Client: One glutamine on a helix of the flagellar protein FliT meets both chains of my antibody Fv, and I want to understand the site around it.

The target is: MSSDLDNLKMTYNRIYEVSLQIGQLIDRKLYSELVTFMNKKDQLLNEAGVLIEKLREKNEDVQSLTEICTKIQQQEQANIIALTSIRDEIKKELTKASKNTKLISAYSNTELKQGNILDYRQ

The starting design is: VH: QVQLVESGPGRVKPSQTLSLTCTVSGDSISNSDNWWNWIRQPAGKELEWIGRINNKGITYYNPSLKSRVTISVDRSKNEFSLTLNSVTAADTAVYFCGRSKRSSSIDYWGQGTLVTVSS VL: AIQMTQSPSTLSASVGDRVTITCRASQDVVTFLAWYQQKPGKAPKLLIYDADKLQSGVPTRFSGSGSGTEFTLTISSLQPDDFASYYCQQYLVFWTFGRGTKVEIK

Backbone model:
Amino acid sequence: MSSDLDNLKMTYNRIYEVSLQIGQLIDRKLYSELVTFMNKKDQLLNEAGVLIEKLREKNEDVQSLTEICTKIQQQEQANIIALTSIRDEIKKELTKASKNTKLISAYSNTELKQGNILDYRQ
Amino acid sequence: QVQLVESGPGRVKPSQTLSLTCTVSGDSISNSDNWWNWIRQPAGKELEWIGRINNKGITYYNPSLKSRVTISVDRSKNEFSLTLNSVTAADTAVYFCGRSKRSSSIDYWGQGTLVTVSS
Amino acid sequence: AIQMTQSPSTLSASVGDRVTITCRASQDVVTFLAWYQQKPGKAPKLLIYDADKLQSGVPTRFSGSGSGTEFTLTISSLQPDDFASYYCQQYLVFWTFGRGTKVEIK
């Protein structure tokens, strides 16, 4: 029997793991797989949102989550930086660049502006 | 050409700290492409990844061991080290160090050193 | 953590046989999968990385295939030097190994 705080900790740990996985895909330029992992991260973020609302209603102390939240934010920032850096490199390879540019735009919208992931594969 | 050699005491008493060092030759610990790993294998059991460190001191640890593990580098000696606190008999194993590129598979392994935890 | 399940745990085979070893991941590991060979008292030796890429110096009778959650190591014609234990390993996140497959003389 777990509290809502324990469930949120588990969900944040899963988000951290998926964020690390996304970083690996970016490092290896495995862009076709990114959409699947970004969707998994979005699902986990939605689950976390529900638990956050419950904890706010209970006015529970969440200071124990600071460390994992910081790790997530740092990894997400690193992922965005890596994708942005690769976008400039990819412009020189227009056929592949158009596919990767859509992935960079979709990722940025999801993380910074809460945009939707666009599946550009047909 | 790349060689990794584990060193440290072969016996550690329960509740004490296990400390091992890996000496690297044929490659530089300061190489930004490489990660330096610790792996262990209890007799007749599975390989277990302990953790890794890169040239910038960034570490990743096996979550099951994270509370007890520290990995560090000594760039001047071209070495990296493992510290495992509060050992028990379950920590008895052959300990390997290993190199991996870009968080990839381990392409060079040390020969391993047996560490026995006993009174 | 991502669990790696190998099958079979033990396999008896003769020189010249085609040997197939399977590895299943509990989560999608894309192609972040390696195969190692280990002989008693020795360190593991990398055979295959990124699911299907042959490590330098490894004989071409070794091959890997698969992606996602299902992976296979194949030895096309077993040689005397190939009797050993084989391990798969995922390295997408927090690196875990399979329990191993021992290939023995029939």
């Amino acid at each position: 029997m777990s509290s809502d705080l324990d469930n949120l900790k588990m969900t944040y740990n899963r988000i951290y793991e998926v964020s690390l996985q996304i970083g690996q895909l970016i490092d290896r330029k495995l862009y076709s797989e990114l959409v699947t992992f970004m969707n998994k991260k979005d699902q986990l973020l939605n689950e976390a949102g529900v638990l956050i609302e419950k904890l706010r209603e209970k006015n529970e102390d969440v200071q124990s989550l600071t460390e994992i939240c910081t790790k997530i934010q740092q990894q997400e920032q690193a992922n965005i930086i890596a994708l942005t850096s690769i976008r400039d490199e990819i412009k020189k390879e227009l056929t592949k660049a158009s596919k990767n540019t859509k992935l960079i735009s979709a990722y940025s919208n999801t993380e910074l502006k809460q945009g939707n992931i666009l599946d550009y594969r047909q | 050409q790349v060689q990794l050699v584990e060193s440290g005491p072969g016996r550690v008493k329960p509740s004490q700290t296990l400390s091992l060092t890996c000496t690297v030759s044929g490659d530089s610990i300061s190489n930004s492409d490489n990660w330096w790993n610790w792996i262990r294998q209890p007799a007749g059991k599975e390989l277990e990844w302990i953790g890794r460190i890169n040239n910038k001191g960034i570490t990743y640890y096996n979550p099951s061991l994270k509370s007890r593990v520290t990995i560090s580098v000594d760039r001047s000696k071209n070495e990296f080290s493992l510290t495992l606190n509060s050992v028990t008999a379950a920590d008895t194993a052959v300990y390997f160090c290993g190199r991996s590129k870009r968080s990839s598979s381990i392409d060079y392994w040390g020969q391993g050193t047996l560490v026995t935890v006993s009174s | 953590a991502i669990q790696m399940t190998q099958s079979p745990s033990t396999l008896s085979a003769s020189v010249g046989d085609r040997v197939t070893i399977t590895c299943r991941a509990s989560q999608d590991v894309v192609t972040f999968l390696a195969w190692y060979q280990q002989k008693p008292g020795k360190a593991p030796k990398l055979l295959i990385y990124d699911a299907d890429k042959l490590q330098s110096g490894v004989p071409t009778r070794f091959s890997g295939s698969g992606s996602g959650t299902e992976f296979t190591l194949t030895i096309s014609s077993l040689q005397p030097d190939d009797f050993a234990s084989y391990y798969c390993q995922q390295y997408l996140v927090f690196w875990t190994f399979g329990r191993g497959t021992k290939v023995e003389i029939k």

Consultant: That is target Q24, numbering each chain sequentially. I label binder residues heavy or light; the rest belong to the target. Structures and outcomes here are all computed, with each effect resting on how a predicted interface is rated. Each candidate is compared with the baseline, the best design so far.

Client: Light L92 lies against Q21, Q24 and F37, with a backbone hydrogen bond to Q24. By your best estimate, does light L92->F strengthen, weaken or preserve binding?

Consultant: Strengthens, by this estimate, so it enters the baseline. Phenylalanine keeps those neighbours and adds L25, though the backbone bond goes. The larger ring probably fills the hydrophobic patch at L25 and F37 better. Elsewhere, heavy Y60 gains a hydrogen bond to Q75.

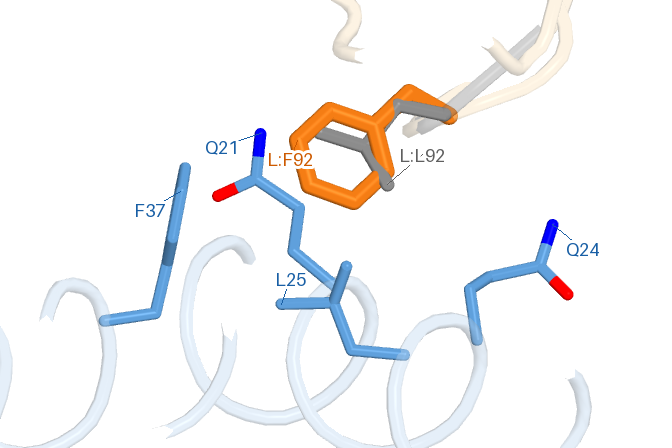
Light L92->F beside Q21, Q24, L25 and F37, with the old side chain gray, the new one orange and target residues blue. The close-ups each come from a single predicted structure, whose polar contacts are dashed; the text follows the consensus of the predictions, so the two can differ.

Client: Heavy Y60 has that bond and rests on L20. Does heavy Y60->R damage the interface?

Consultant: Yes, predicted binding suffers badly, and the baseline stays. The candidate has no reliable placement on the target. A long, positive side chain may be unwelcome beside the nonpolar L20.

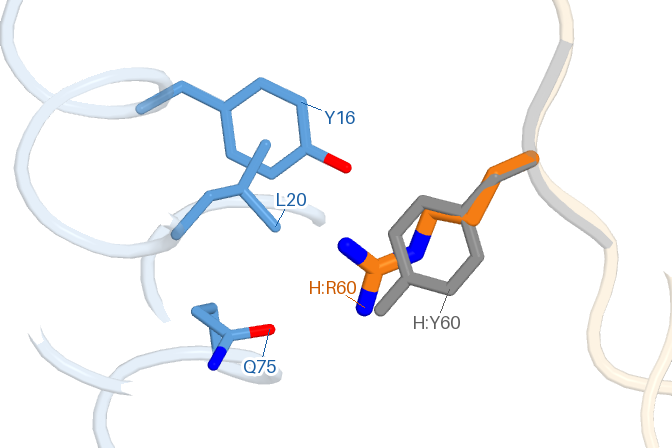
Heavy Y60->R laid onto the baseline pose, near Y16, L20 and Q75.

Client: Light V93 touches E17, L20 and Q21. Say we make light V93->G. Gain, loss or no real change?

Consultant: A large predicted gain, and we carry it forward. The glycine backbone hydrogen-bonds to Q24, and heavy T59 now bonds to K71, although a few other polar contacts disappear. I infer that removing the side chain lets the loop settle closer to the helix.

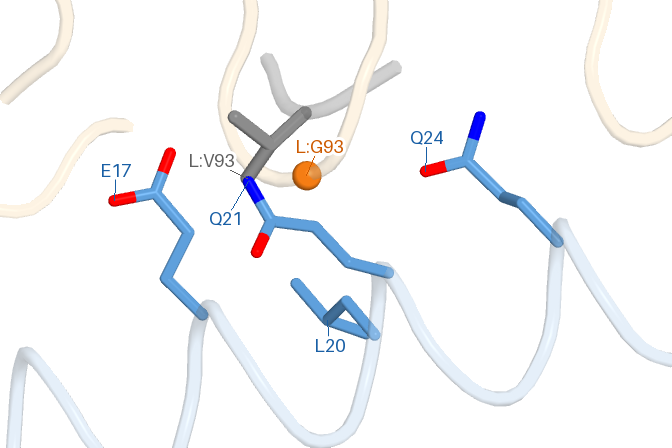
Light V93->G with E17, L20, Q21 and Q24.

Client: Heavy S103 hydrogen-bonds to D27 and, through a backbone bond, to R28. Light D50 forms a salt bridge with R28. Should heavy S103->D + light D50->I be avoided?

Consultant: Yes, modelled binding drops sharply, with no dependable pose. One swap puts a negative charge beside D27, and the other removes the charge that pairs with R28. Either could be responsible.

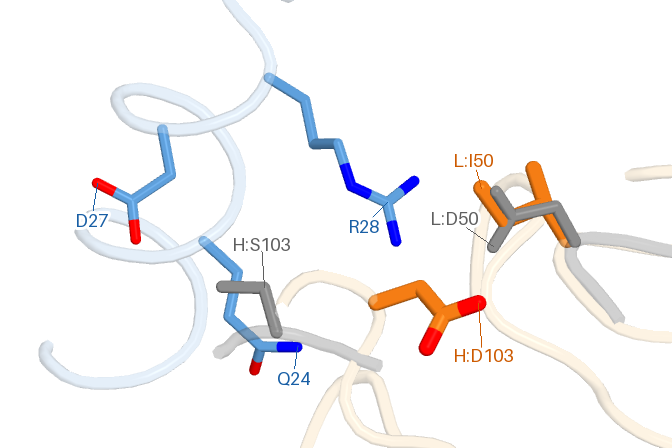
Heavy S103->D + light D50->I overlaid on the baseline pose, with Q24, D27 and R28.

Client: Light G93 has only its backbone bond to Q24. Would light G93->F tighten or loosen the grip?

Consultant: Loosen it greatly, the prediction says. The binder's position becomes uncertain. If the loop sits as close to the helix as it appears to, there is no room for a ring.

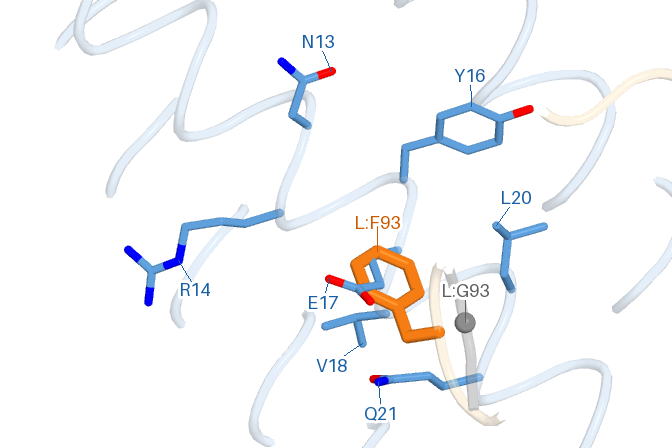
Light G93->F superimposed on the baseline pose, near E17, L20 and Q21.

Client: Heavy S103 still bonds to D27 and R28. Does heavy S103->E alone favour or disfavour binding?

Consultant: It strongly disfavours predicted binding, and no trustworthy pose emerges. Glutamate cannot donate a hydrogen bond as serine does, and probably repels D27. Light D50 is intact here, so an acid at heavy 103 can be enough to do the harm.

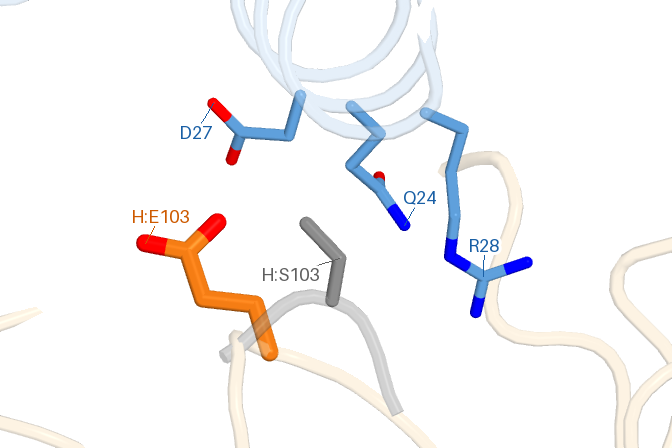
Heavy S103->E placed on the baseline pose, beside Q24, D27 and R28.

Client: Heavy Y60 now contacts Y16, L20 and Q75. Light F94 touches Y16, E17 and L20, with a backbone bond to E17. What is your estimate for heavy Y60->N + light F94->L?

Consultant: The pair strengthens binding, by this estimate, and both swaps join the baseline. Heavy N60 hydrogen-bonds to Y16, while light L94 keeps the backbone bond and its contacts with E17 and L20. Two aromatic rings may have crowded this corner, but this candidate cannot tell us which swap helps.

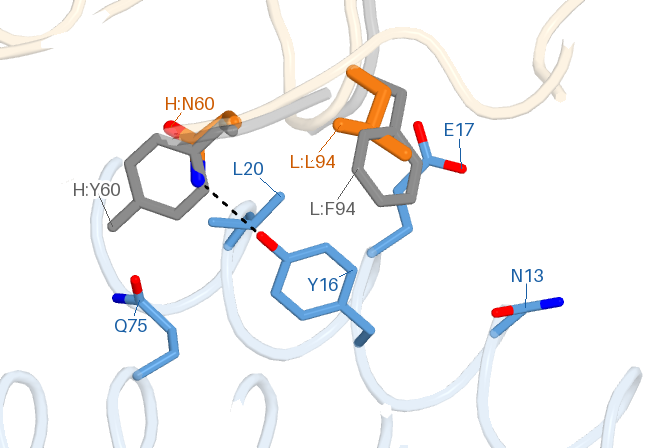
Heavy Y60->N + light F94->L around Y16, E17, L20 and Q75.

Client: Light V30 leans on E33. Would light V30->N harm the interface?

Consultant: No, predicted binding holds about level, so the baseline keeps valine. Asparagine hydrogen-bonds to E33, while light F32 loses touch with L30. The small gain and loss may cancel.

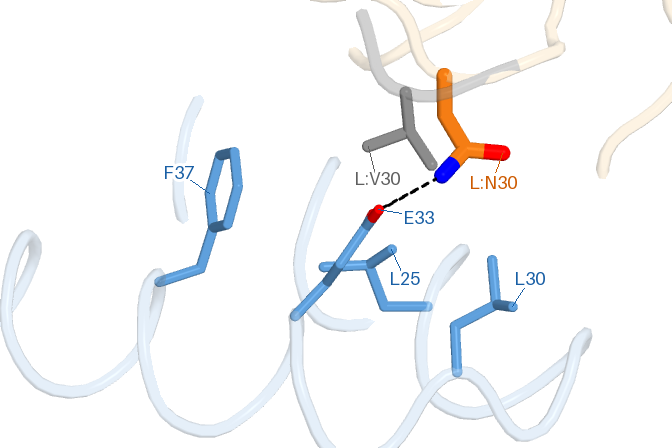
Light V30->N near L25, L30, E33 and F37.

Client: In the baseline, light F32 covers Q24, R28 and L30, and light L94 meets E17 and L20. Suppose we introduce light F32->S + light L94->P. Gain, loss or little change?

Consultant: A large computed loss. The binder shifts, and although serine hydrogen-bonds to Q24 and R28, the bond from light G93 to Q24 goes. Proline touches only E17 and, lacking an amide hydrogen, loses the backbone bond there. New polar contacts apparently fail to compensate, but I cannot divide the blame between the swaps.

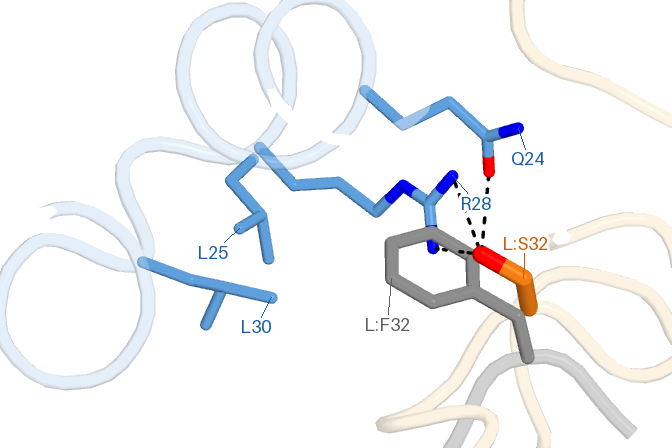
The light F32->S swap with Q24, L25, R28 and L30.

Client: Heavy N60 hydrogen-bonds to Y16. Should the reversal, heavy N60->Y, be avoided?

Consultant: Yes, expected binding drops. Tyrosine regains L20 and Q75 but gives up the bond to Y16. This isolates one of the earlier paired swaps: with light L94 present, asparagine is preferred, perhaps because a compact, neutral side chain fits better beside Y16.

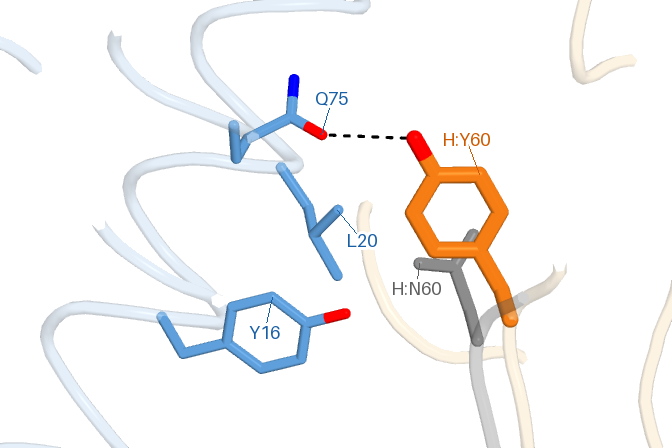
Heavy N60->Y with Y16, L20 and Q75.

Client: Light Y91 makes a backbone hydrogen bond to Q24. Would light Y91->N tighten or loosen the hold?

Consultant: Neither, by the prediction, and tyrosine stays. Asparagine makes the same bond, which suggests that this position contributes mainly through its backbone.

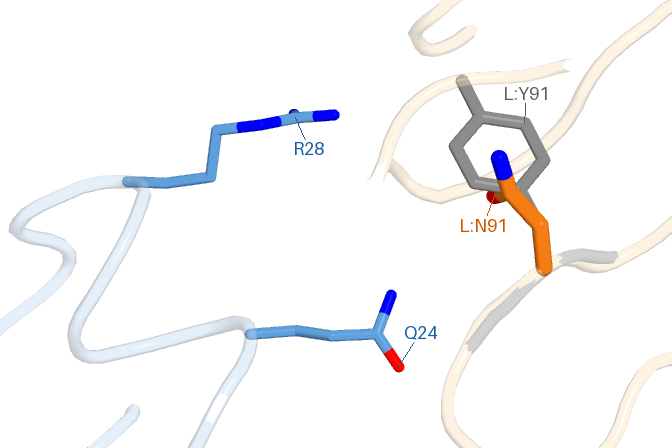
Light Y91->N beside Q24 and R28.

Client: Light G93 also bonds to Q24 through its backbone. Comment on whether light G93->S favours or disfavours binding.

Consultant: It heavily disfavours modelled binding. Serine touches Q21, but the bond to Q24 vanishes, as do the backbone bonds from light F92 to Q21 and light L94 to E17. Even a small side chain seems to disturb the whole loop's fit, consistent with the valine and phenylalanine results.

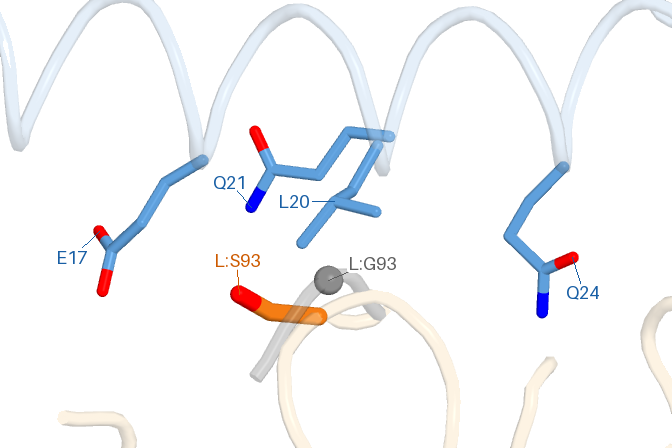
Light G93->S among E17, L20, Q21 and Q24.

Client: Heavy S103 touches Q24 and bonds to D27 and R28. Light F92 contacts Q21, Q24, L25 and F37. Does heavy S103->G + light F92->Y strengthen, weaken or preserve binding?

Consultant: Weakens it severely, by this estimate, leaving no credible pose. Glycine removes the hydroxyl that can bond to D27, while tyrosine brings one into a largely hydrophobic patch. Both are plausible causes, and neither is isolated.

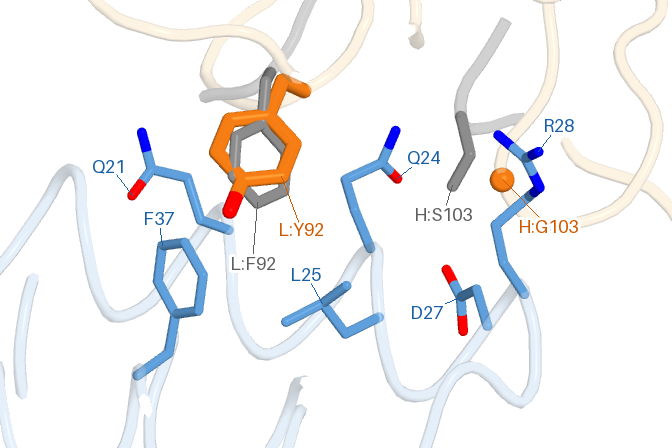
Heavy S103->G + light F92->Y mapped onto the baseline pose, with Q21, Q24, L25, D27, R28 and F37.

Client: Light D50 pairs with R28, and light G93 bonds to Q24. Does light D50->W + light G93->L damage the interface?

Consultant: Yes, predicted binding suffers greatly. Tryptophan lies against R28 without a salt bridge, and leucine presses on E17 and Q21. The binder moves, losing the bonds from heavy T59 to K71, heavy S103 to R28 and light F92 to Q21. Leucine fits the pattern of bulk being unwelcome at light 93, but the lost charge pair may matter too.

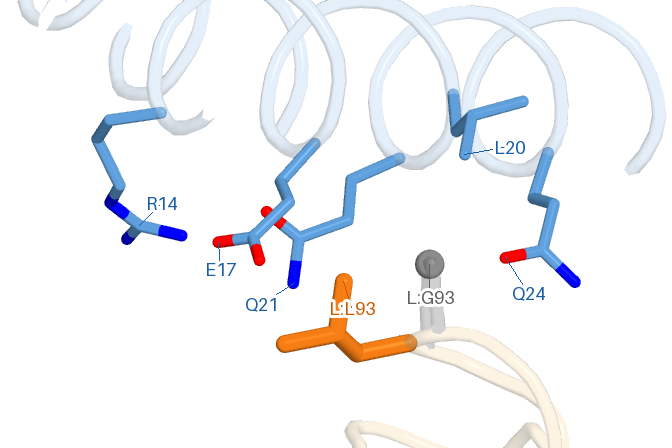
The light G93->L swap with R14, E17, L20, Q21 and Q24.

Client: Which design comes out best overall?

Consultant: The one with heavy Y60->N + light L92->F + light V93->G + light F94->L. It is predicted to bind far better than the start, with a confidently modelled interface.

Its sequence is: VH: QVQLVESGPGRVKPSQTLSLTCTVSGDSISNSDNWWNWIRQPAGKELEWIGRINNKGITNYNPSLKSRVTISVDRSKNEFSLTLNSVTAADTAVYFCGRSKRSSSIDYWGQGTLVTVSS VL: AIQMTQSPSTLSASVGDRVTITCRASQDVVTFLAWYQQKPGKAPKLLIYDADKLQSGVPTRFSGSGSGTEFTLTISSLQPDDFASYYCQQYFGLWTFGRGTKVEIK

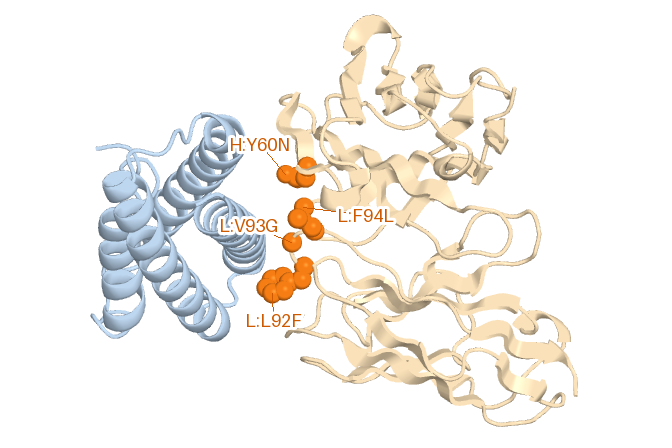
The final complex, with the target pale blue, the binder pale orange and side chains that differ from the start as orange spheres.

Client: So what does this target want from a binder?

Consultant: The predictions favour a light-chain loop lying close along the helix, making backbone hydrogen bonds to E17, Q21 and Q24. That calls for glycine at light 93, flanked by phenylalanine at light 92 against L25 and F37. Leucine at light 94 suits L20, though its own benefit is unproven. At heavy 60, they favour a compact asparagine that bonds to Y16, while heavy T59 holds K71.

Around D27 and R28, the best design keeps salt bridges from heavy R102 and light D50 respectively, the serine at heavy 103 and the ring of light F32. Light 30 and light 91 each tolerate asparagine.

The predictions argue against a side chain at light 93, an acid at heavy 103 and arginine at heavy 60. Replacing light D50 or light F32, or placing tyrosine at light 92 or proline at light 94, also looks risky, though those swaps appear only in pairs.